# A minibinder against the L48 face of HPr

A leucine stood out from a short helix on the target, offering a hydrophobic knob for a binder to close around. The target was an HPr family phosphocarrier protein from Eubacteriales, and the binder was a helical minibinder of 94 residues. Everything said here about structures and binding comes from computational prediction, with nothing measured.

Target sequence: MKEYTYQVKNELGMHARPAGMFVKLAKQSQSVIEIQKGDKKVNVSRLLAVMGMGIRQGDTITLTVDGPDEEQVFPEVQKVCDEIL

Starting binder: EEFEFDLDDLDAEARKLVVRRLEEAIRAIEKALDDGASRAESYAKARRLYRSLSSRGKSSRVAKIFKFLFDASDGRDPRVFRDDFYFIKYYLLA

Folding the sequences together gives this model.
């Protein structure tokens, strides 16, 4: 299991575009990708659930990747955070 | 409180209905922006088009999706939530 904690920089927060990029990674992966904010933890394959978490600029979130291909998937998850969020 | 259903759970009929309603909302927002309407006016026009959706059976799920999308977009720039609507439309058509 790989874990990445990130502070959101995007003024629009977790809107449809970044949420959709995580969904795409999850659907192409054999790993479970989850996003957590406080007590809320959501599988990122569920687009509307991710958008509904209320993730905004300045929020701290944690992405976890757990599965047989986690080593290949985890850098892509970090890249979406670093480049889009 | 918690959003428990997924776009992937929609049957073919519900998916087509959501796409059609998204197209109508997008068109209304774009027309309001072209007419020079304020951000609030653009949102209000789009929301009025979907206000009559009521929850019954499977149509209840579609109504909940639009309530969520409009609630999540409240107070935001209408161009941002129009772009989100475009993204969701193409997600469903893929």
């Amino acid at each position: 299991m790989k874990e990445y904690t990130y502070q959101v920089k995007n003024e629009l927060g977790m809107h449809a575009r970044p949420a959709g990029m995580f969904v795409k990674l999850a659907k192409q992966s054999q790993s479970v990708i989850e996003i957590q904010k406080g007590d809320k933890k959501v599988n990122v394959s569920r687009l509307l659930a991710v958008m509904g978490m209320g993730i905004r600029q300045g929020d701290t979130i944690t992405l976890t990747v757990d599965g047989p291909d986690e080593e290949q998937v985890f850098p892509e998850v970090q890249k979406v955070c670093d480049e889009i969020l | 409180e918690e959003f428990e259903f997924d776009l992937d759970d929609l049957d073919a009929e519900a998916r087509k209905l959501v796409v059609r309603r998204l197209e109508e909302a997008i068109r209304a927002i774009e027309k309001a922006l072209d007419d020079g309407a304020s951000r609030a006016e653009s949102y209000a026009k789009a929301r009025r088009l979907y206000r009559s959706l009521s929850s019954r059976g499977k149509s209840s799920r579609v109504a909940k999706i639009f309530k969520f999308l409009f609630d999540a977009s409240d107070g935001r720039d209408p161009r941002v939530f129009r772009d989100d609507f475009y993204f969701i439309k193409y997600y469903l058509l893929a």

That leucine, the target's L48, was surrounded by the binder's F3, L7, I65 and F68. The binder's N-terminal loop also reached target R46 and K27, while its helix 4 lay across target A16, G20, V23 and L47. Each mutant was made from the running best and compared with it. Mutations always refer to the binder.

## Helix 4 and the polar contacts

The first mutant was F87Y, in helix 4, where the phenylalanine rested on target A16 and G20. It ranked about level with the starting design and was not kept. The tyrosine held the same contacts and added target R17. These small target residues probably leave a flat patch that suits either ring.

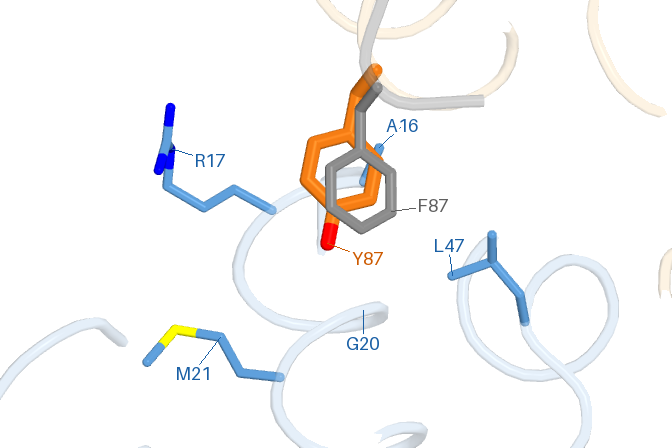
F87Y beside target A16, R17, G20, M21 and L47, with the old side chain gray, the new one orange and the target's residues blue. In every panel, a dashed line is a polar contact in that particular model; a bond that most other predictions lack is treated as absent in the text.

Next door, I88W replaced an isoleucine that only grazed target L47. This was predicted to weaken binding greatly, and the complex could not be placed with confidence. Light contact need not mean spare room, and the indole may have been too large to fit between helix 4 and the target.

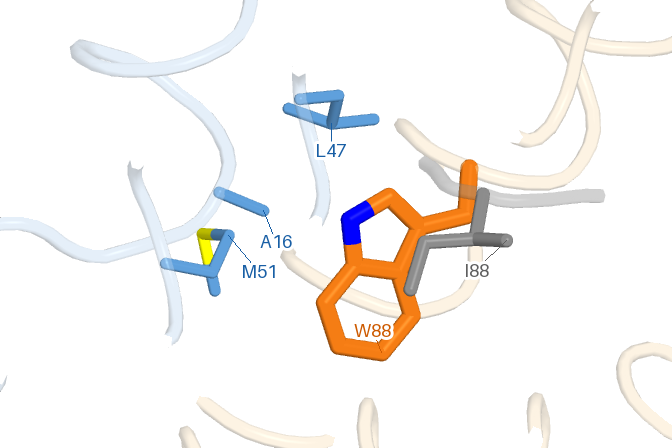
I88W with target A16, L47 and M51.

D8G/D84A removed two carboxylates. The binder's loop residue D8 had formed a salt bridge with target K27, while D84 in helix 4 hydrogen-bonded to target H15 and to the backbone of A16, against which it also packed. The mutant ranked far lower and gave no reliable pose. Neither glycine nor alanine can make those side-chain bonds, a likely cause, although the two losses could not be separated.

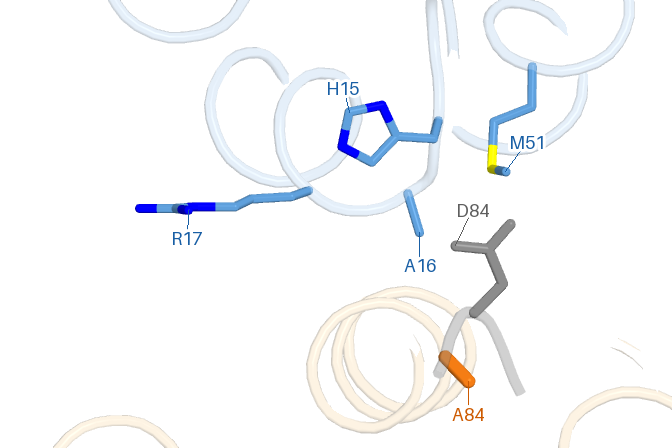
D84A with target H15, A16, R17 and M51.

## The N-terminal loop and the cluster around L48

F5V/A14E changed a loop phenylalanine that brushed target R46 and a helix 1 alanine with no steady target contact. The pair ranked higher and became the running best. V5 still only brushed R46 and E14 made no lasting contact, so these residues' contacts did not explain the gain. In this model the binder's F3 made a backbone hydrogen bond to target R46, D6 formed a salt bridge with it, and I88 lay against target M51.

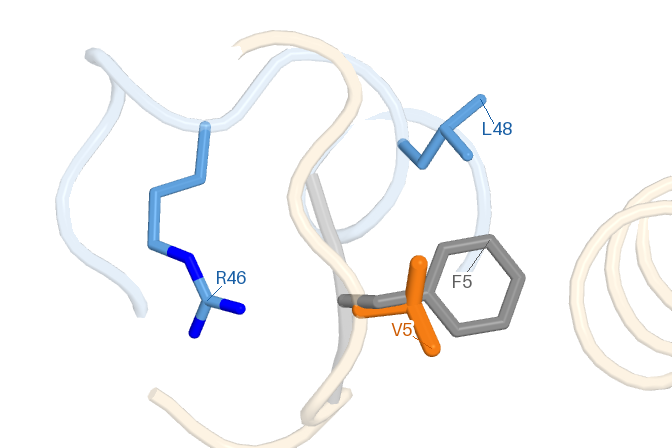
F5V with target R46 and L48.

L7Q/I88Y altered the loop leucine that sat on target L48 and the helix 4 isoleucine on target M51. Binding was predicted to weaken sharply, with no dependable pose. A polar amide is a poor partner for leucine, and tyrosine may have crowded position 88 as tryptophan seemed to. Either could have been responsible.

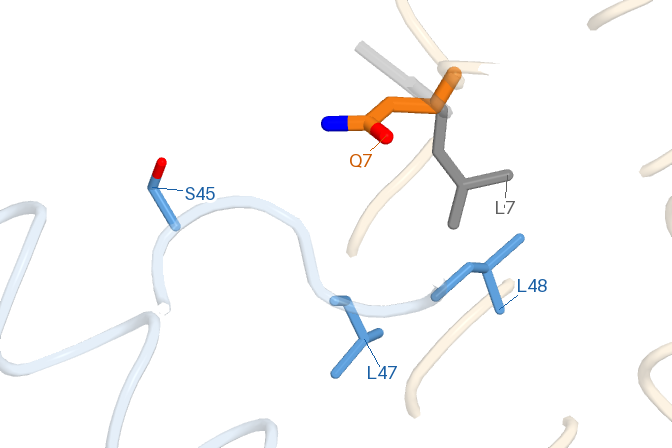
L7Q with target S45, L47 and L48.

E1D/L7Q paired the same change against target L48 with a shorter acid at the N-terminus, where E1 had no regular partner. This too ranked far lower and left the pose uncertain. Since E1D was a conservative change at a free end, the loss of leucine packing was the likelier cause, though L7Q was not tested alone.

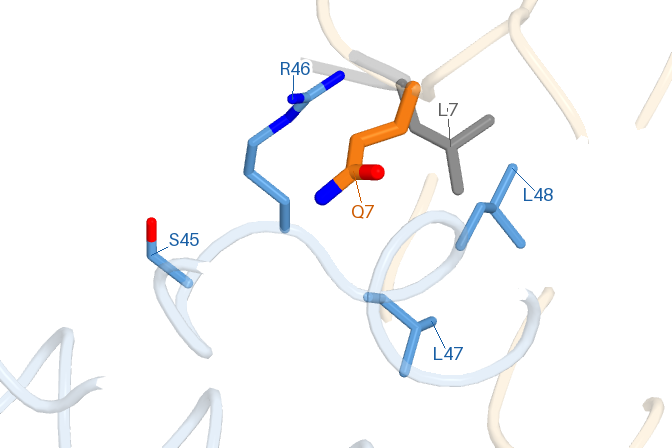
L7Q with target S45, R46, L47 and L48.

In E1L/F68T, the free N-terminal glutamate became leucine, and threonine replaced the helix 3 ring that covered target L48 and G52. The ranking hardly moved, and the running best stayed. L1 skimmed target V42, T68 kept L48 but lost G52, and the binder's L69 now packed on L48. That neighboring leucine may have made up for the missing ring.

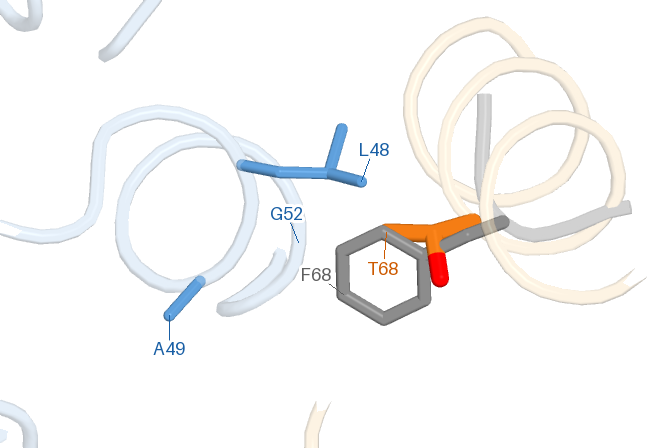
F68T with target L48, A49 and G52.

F3Y/L69H added polarity on two sides of the knob. The binder's F3 had lain against target L48 and A49 and bonded through its backbone to R46, while L69 in helix 3 just reached L48. The mutant ranked lower. Y3 had no steady hold on the target, and H69 only grazed target M51. The hydroxyl may have dislodged the loop from a nonpolar site, but the histidine could also have contributed.

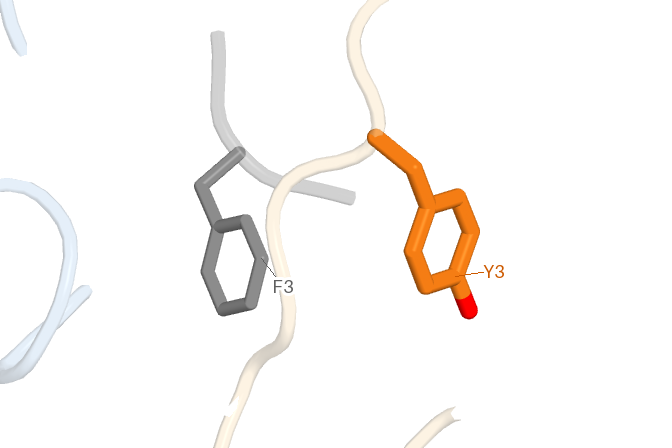
F3Y, with the old binder superimposed on the new pose and no target residue near enough to draw.

D6L/F68M changed the loop aspartate paired with target R46 and the ring over target L48 and G52. Predicted binding was much weaker, and no trustworthy pose emerged. Position 68 had already tolerated threonine in another pairing, which cast suspicion on the lost salt bridge. A poor fit for the flexible methionine remained possible.

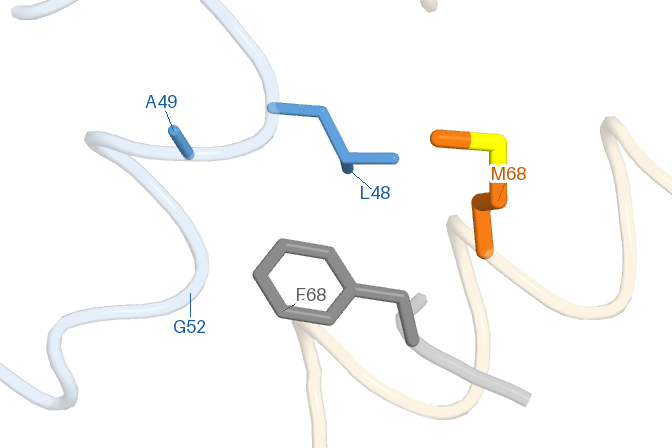
F68M with target L48, A49 and G52.

## The patch around M51

E1R/A72I reversed the charge of the unengaged first residue and enlarged a helix 3 alanine that lightly touched target M51 and G52. It ranked far higher, and both mutations were carried forward. I72 packed against M51, the binder's F87 gained target R17, and R1 found no steady partner. A branched hydrocarbon filling space beside methionine was a plausible reason, though the charge change might have shared the credit.

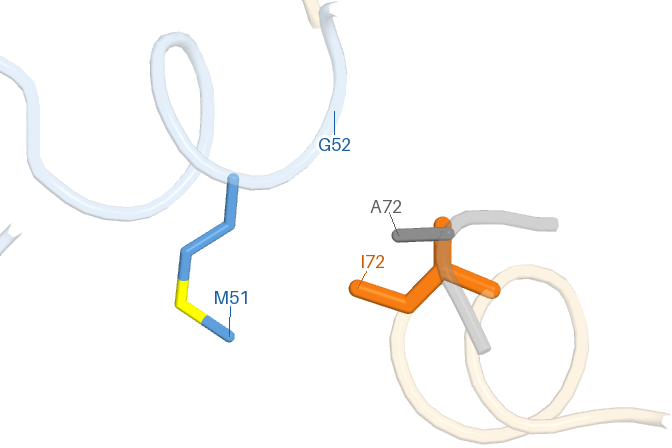
A72I with target M51 and G52.

E4L/I88T changed a loop residue whose backbone bonded to target R46, along with the isoleucine on target M51. The prediction was for far weaker binding. Neither new residue kept steady contact. The binder's E2 also lost its salt bridge to R46 and its packing on target A49, and F3 lost its backbone bond to R46. Threonine may have been too small and polar for M51, or leucine may have unsettled the loop.

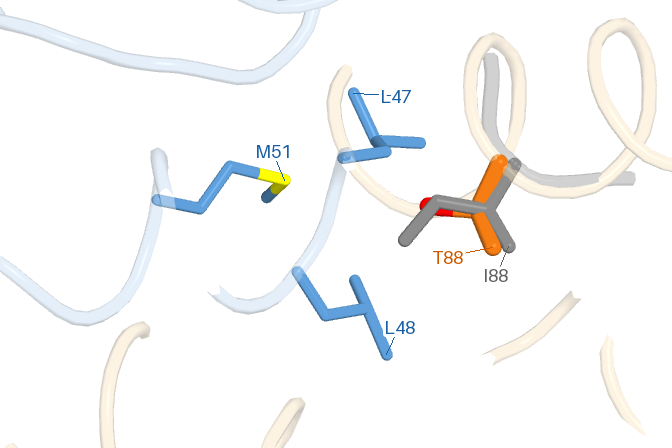
I88T with target L47, L48 and M51.

## The A16 and G20 patch and the surrounding scaffold

Y50I/F87Y/A94Q revisited the ring on target A16, R17 and G20, and changed two residues that had no steady target contact, in helix 2 and at the C-terminus. Ranking higher, it took over as the running best. Y87 additionally reached target L47, I50 and Q94 stayed unengaged, and I72 slipped off target M51. F87Y alone had been neutral in the starting design, so the gain could not simply be assigned to tyrosine.

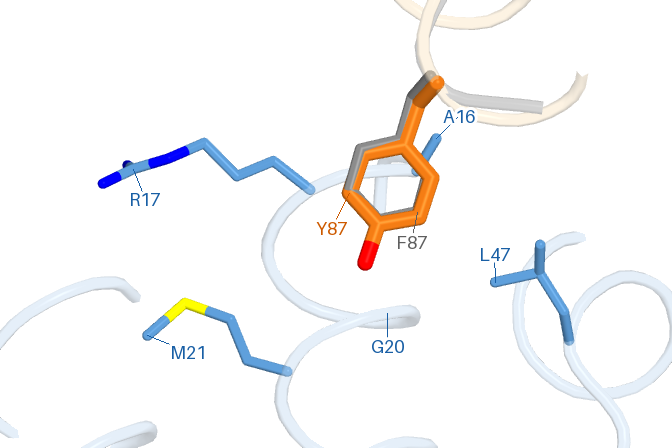
F87Y with target A16, R17, G20, M21 and L47.

S42A/F66L/G75D altered helix 2, helix 3 and the loop after it, all at positions without lasting target contact. This combination was predicted to weaken binding. The new residues made no steady contacts either, and the binder's I72 even regained target M51. The contacts gave no explanation, leaving an effect on the binder's own shape as a possibility.

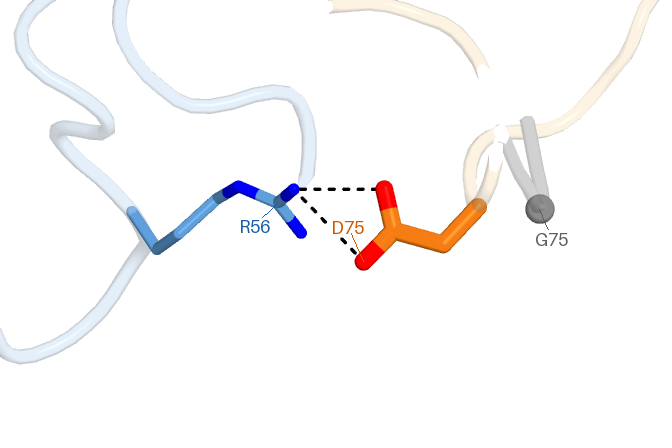
G75D with target R56.

Y87W enlarged the ring lying on target A16, R17, G20 and L47. It ranked lower. Tryptophan retained A16 and R17 but lost G20 and L47, suggesting that the fused ring could not settle as closely onto this patch as phenylalanine or tyrosine.

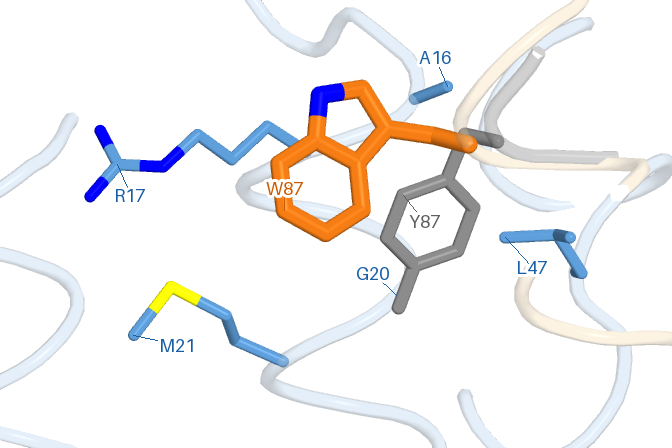
Y87W with target A16, R17, G20, M21 and L47.

R51E reversed a charge in the binder's helix 2, where the arginine had no regular contact with the target. The mutation was predicted to strengthen binding and joined the running best. E51 made no steady contact itself, but the binder's I72 returned to target M51. A more negative binder may suit a face bearing target R17, K27 and R46, although that remained an inference.

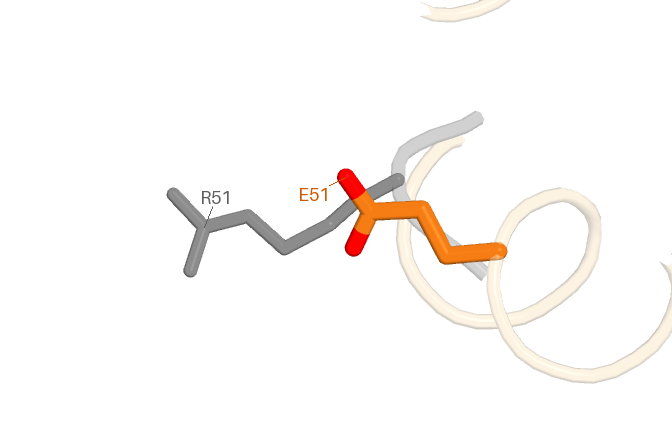
R51E, with the old binder superimposed on the new pose and no target residue within drawing range.

R1Q/D74G/K89R changed the N-terminus, the loop after helix 3 and a helix 4 lysine, none in steady contact with the target. Predicted binding was essentially unchanged, and the mutant was not retained. The replacements remained unengaged. That R1 could be given up here suggested that A72I had been the more useful half of E1R/A72I.

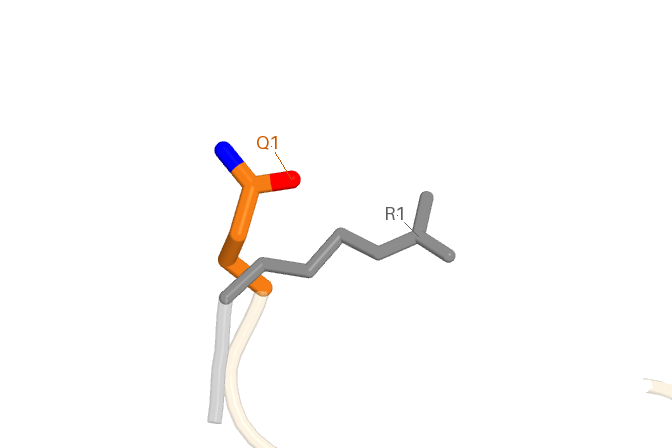
R1Q, with no target residue close enough to show.

## The loops flanking the interface

L7V/L17E shortened the binder's leucine on target L48 and put a charge in place of a helix 1 leucine with no steady target contact. It ranked far lower. V7 packed on target L47 and L48, while E17 remained unengaged. The loop rearranged: F3 gained target A49, and D6 packed on target R46 and bonded to the backbone of L47, but F3 and E4 lost their backbone bonds to R46. Valine may have pulled the loop out of position, or glutamate may have disturbed the binder's own packing.

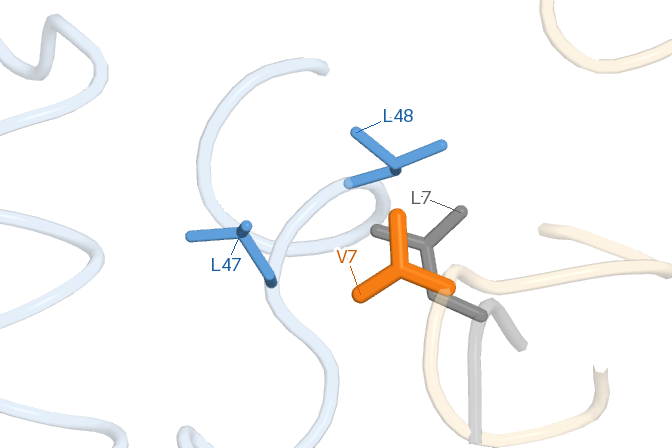
L7V with target L47 and L48.

G75D was then tried alone, at a loop glycine with no consistent target contact. Binding was predicted to weaken, so the running best stood. D75 only grazed target R56, without a salt bridge. Glycine permits backbone angles that other residues resist, and this loop may have needed them. The same mutation could account for the decline of S42A/F66L/G75D.

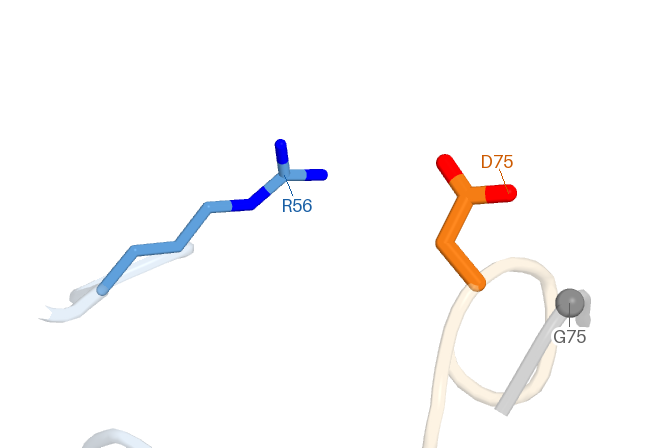
G75D with target R56.

## The whole interface

The best design overall was the one completed by R51E, carrying E1R/F5V/A14E/Y50I/R51E/A72I/F87Y/A94Q. It ranked far higher than the starting design, and its interface was predicted with confidence.

Final binder: REFEVDLDDLDAEERKLVVRRLEEAIRAIEKALDDGASRAESYAKARRLIESLSSRGKSSRVAKIFKFLFDISDGRDPRVFRDDFYYIKYYLLQ

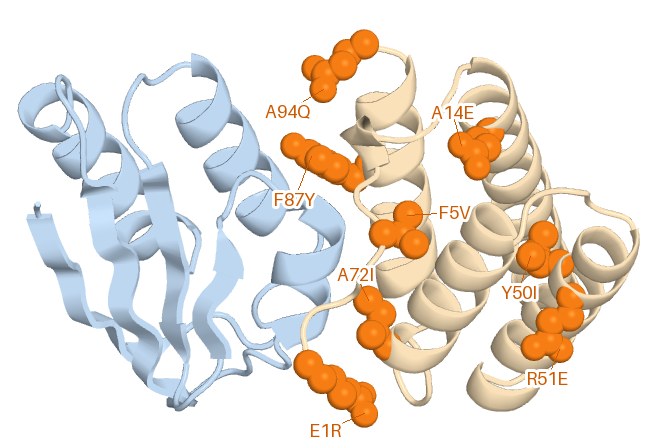
The final complex, with the target pale blue, the binder pale orange and side chains that differ from the start as orange spheres.

The predictions favored a nonpolar collar around target L48, made by the binder's F3, L7, I65 and F68, with some latitude at 68. Target M51 was best served by medium-sized aliphatic side chains, as in binder I72 and I88. The patch at target A16 and G20 suited phenylalanine or tyrosine at binder position 87. The binder's Y91 covered target V23 and L47, and its R76 and V80 held target L12, though these were never varied.

Around that center, the favored designs kept acids at binder E2 and D6 for target R46, at D8 for target K27 and at D84 for the backbone of target A16. They also preserved the backbone bonds from F3 and E4 to R46, and glutamate ranked above arginine at binder position 51.

The clearest things to avoid, by these predictions, were tryptophan at binder position 87 or 88 and aspartate in place of G75. Evidence from combined mutations also argued against polar groups at 3 and 7, a shorter side chain at 7, tyrosine or threonine at 88, and stripping the interface of its acids.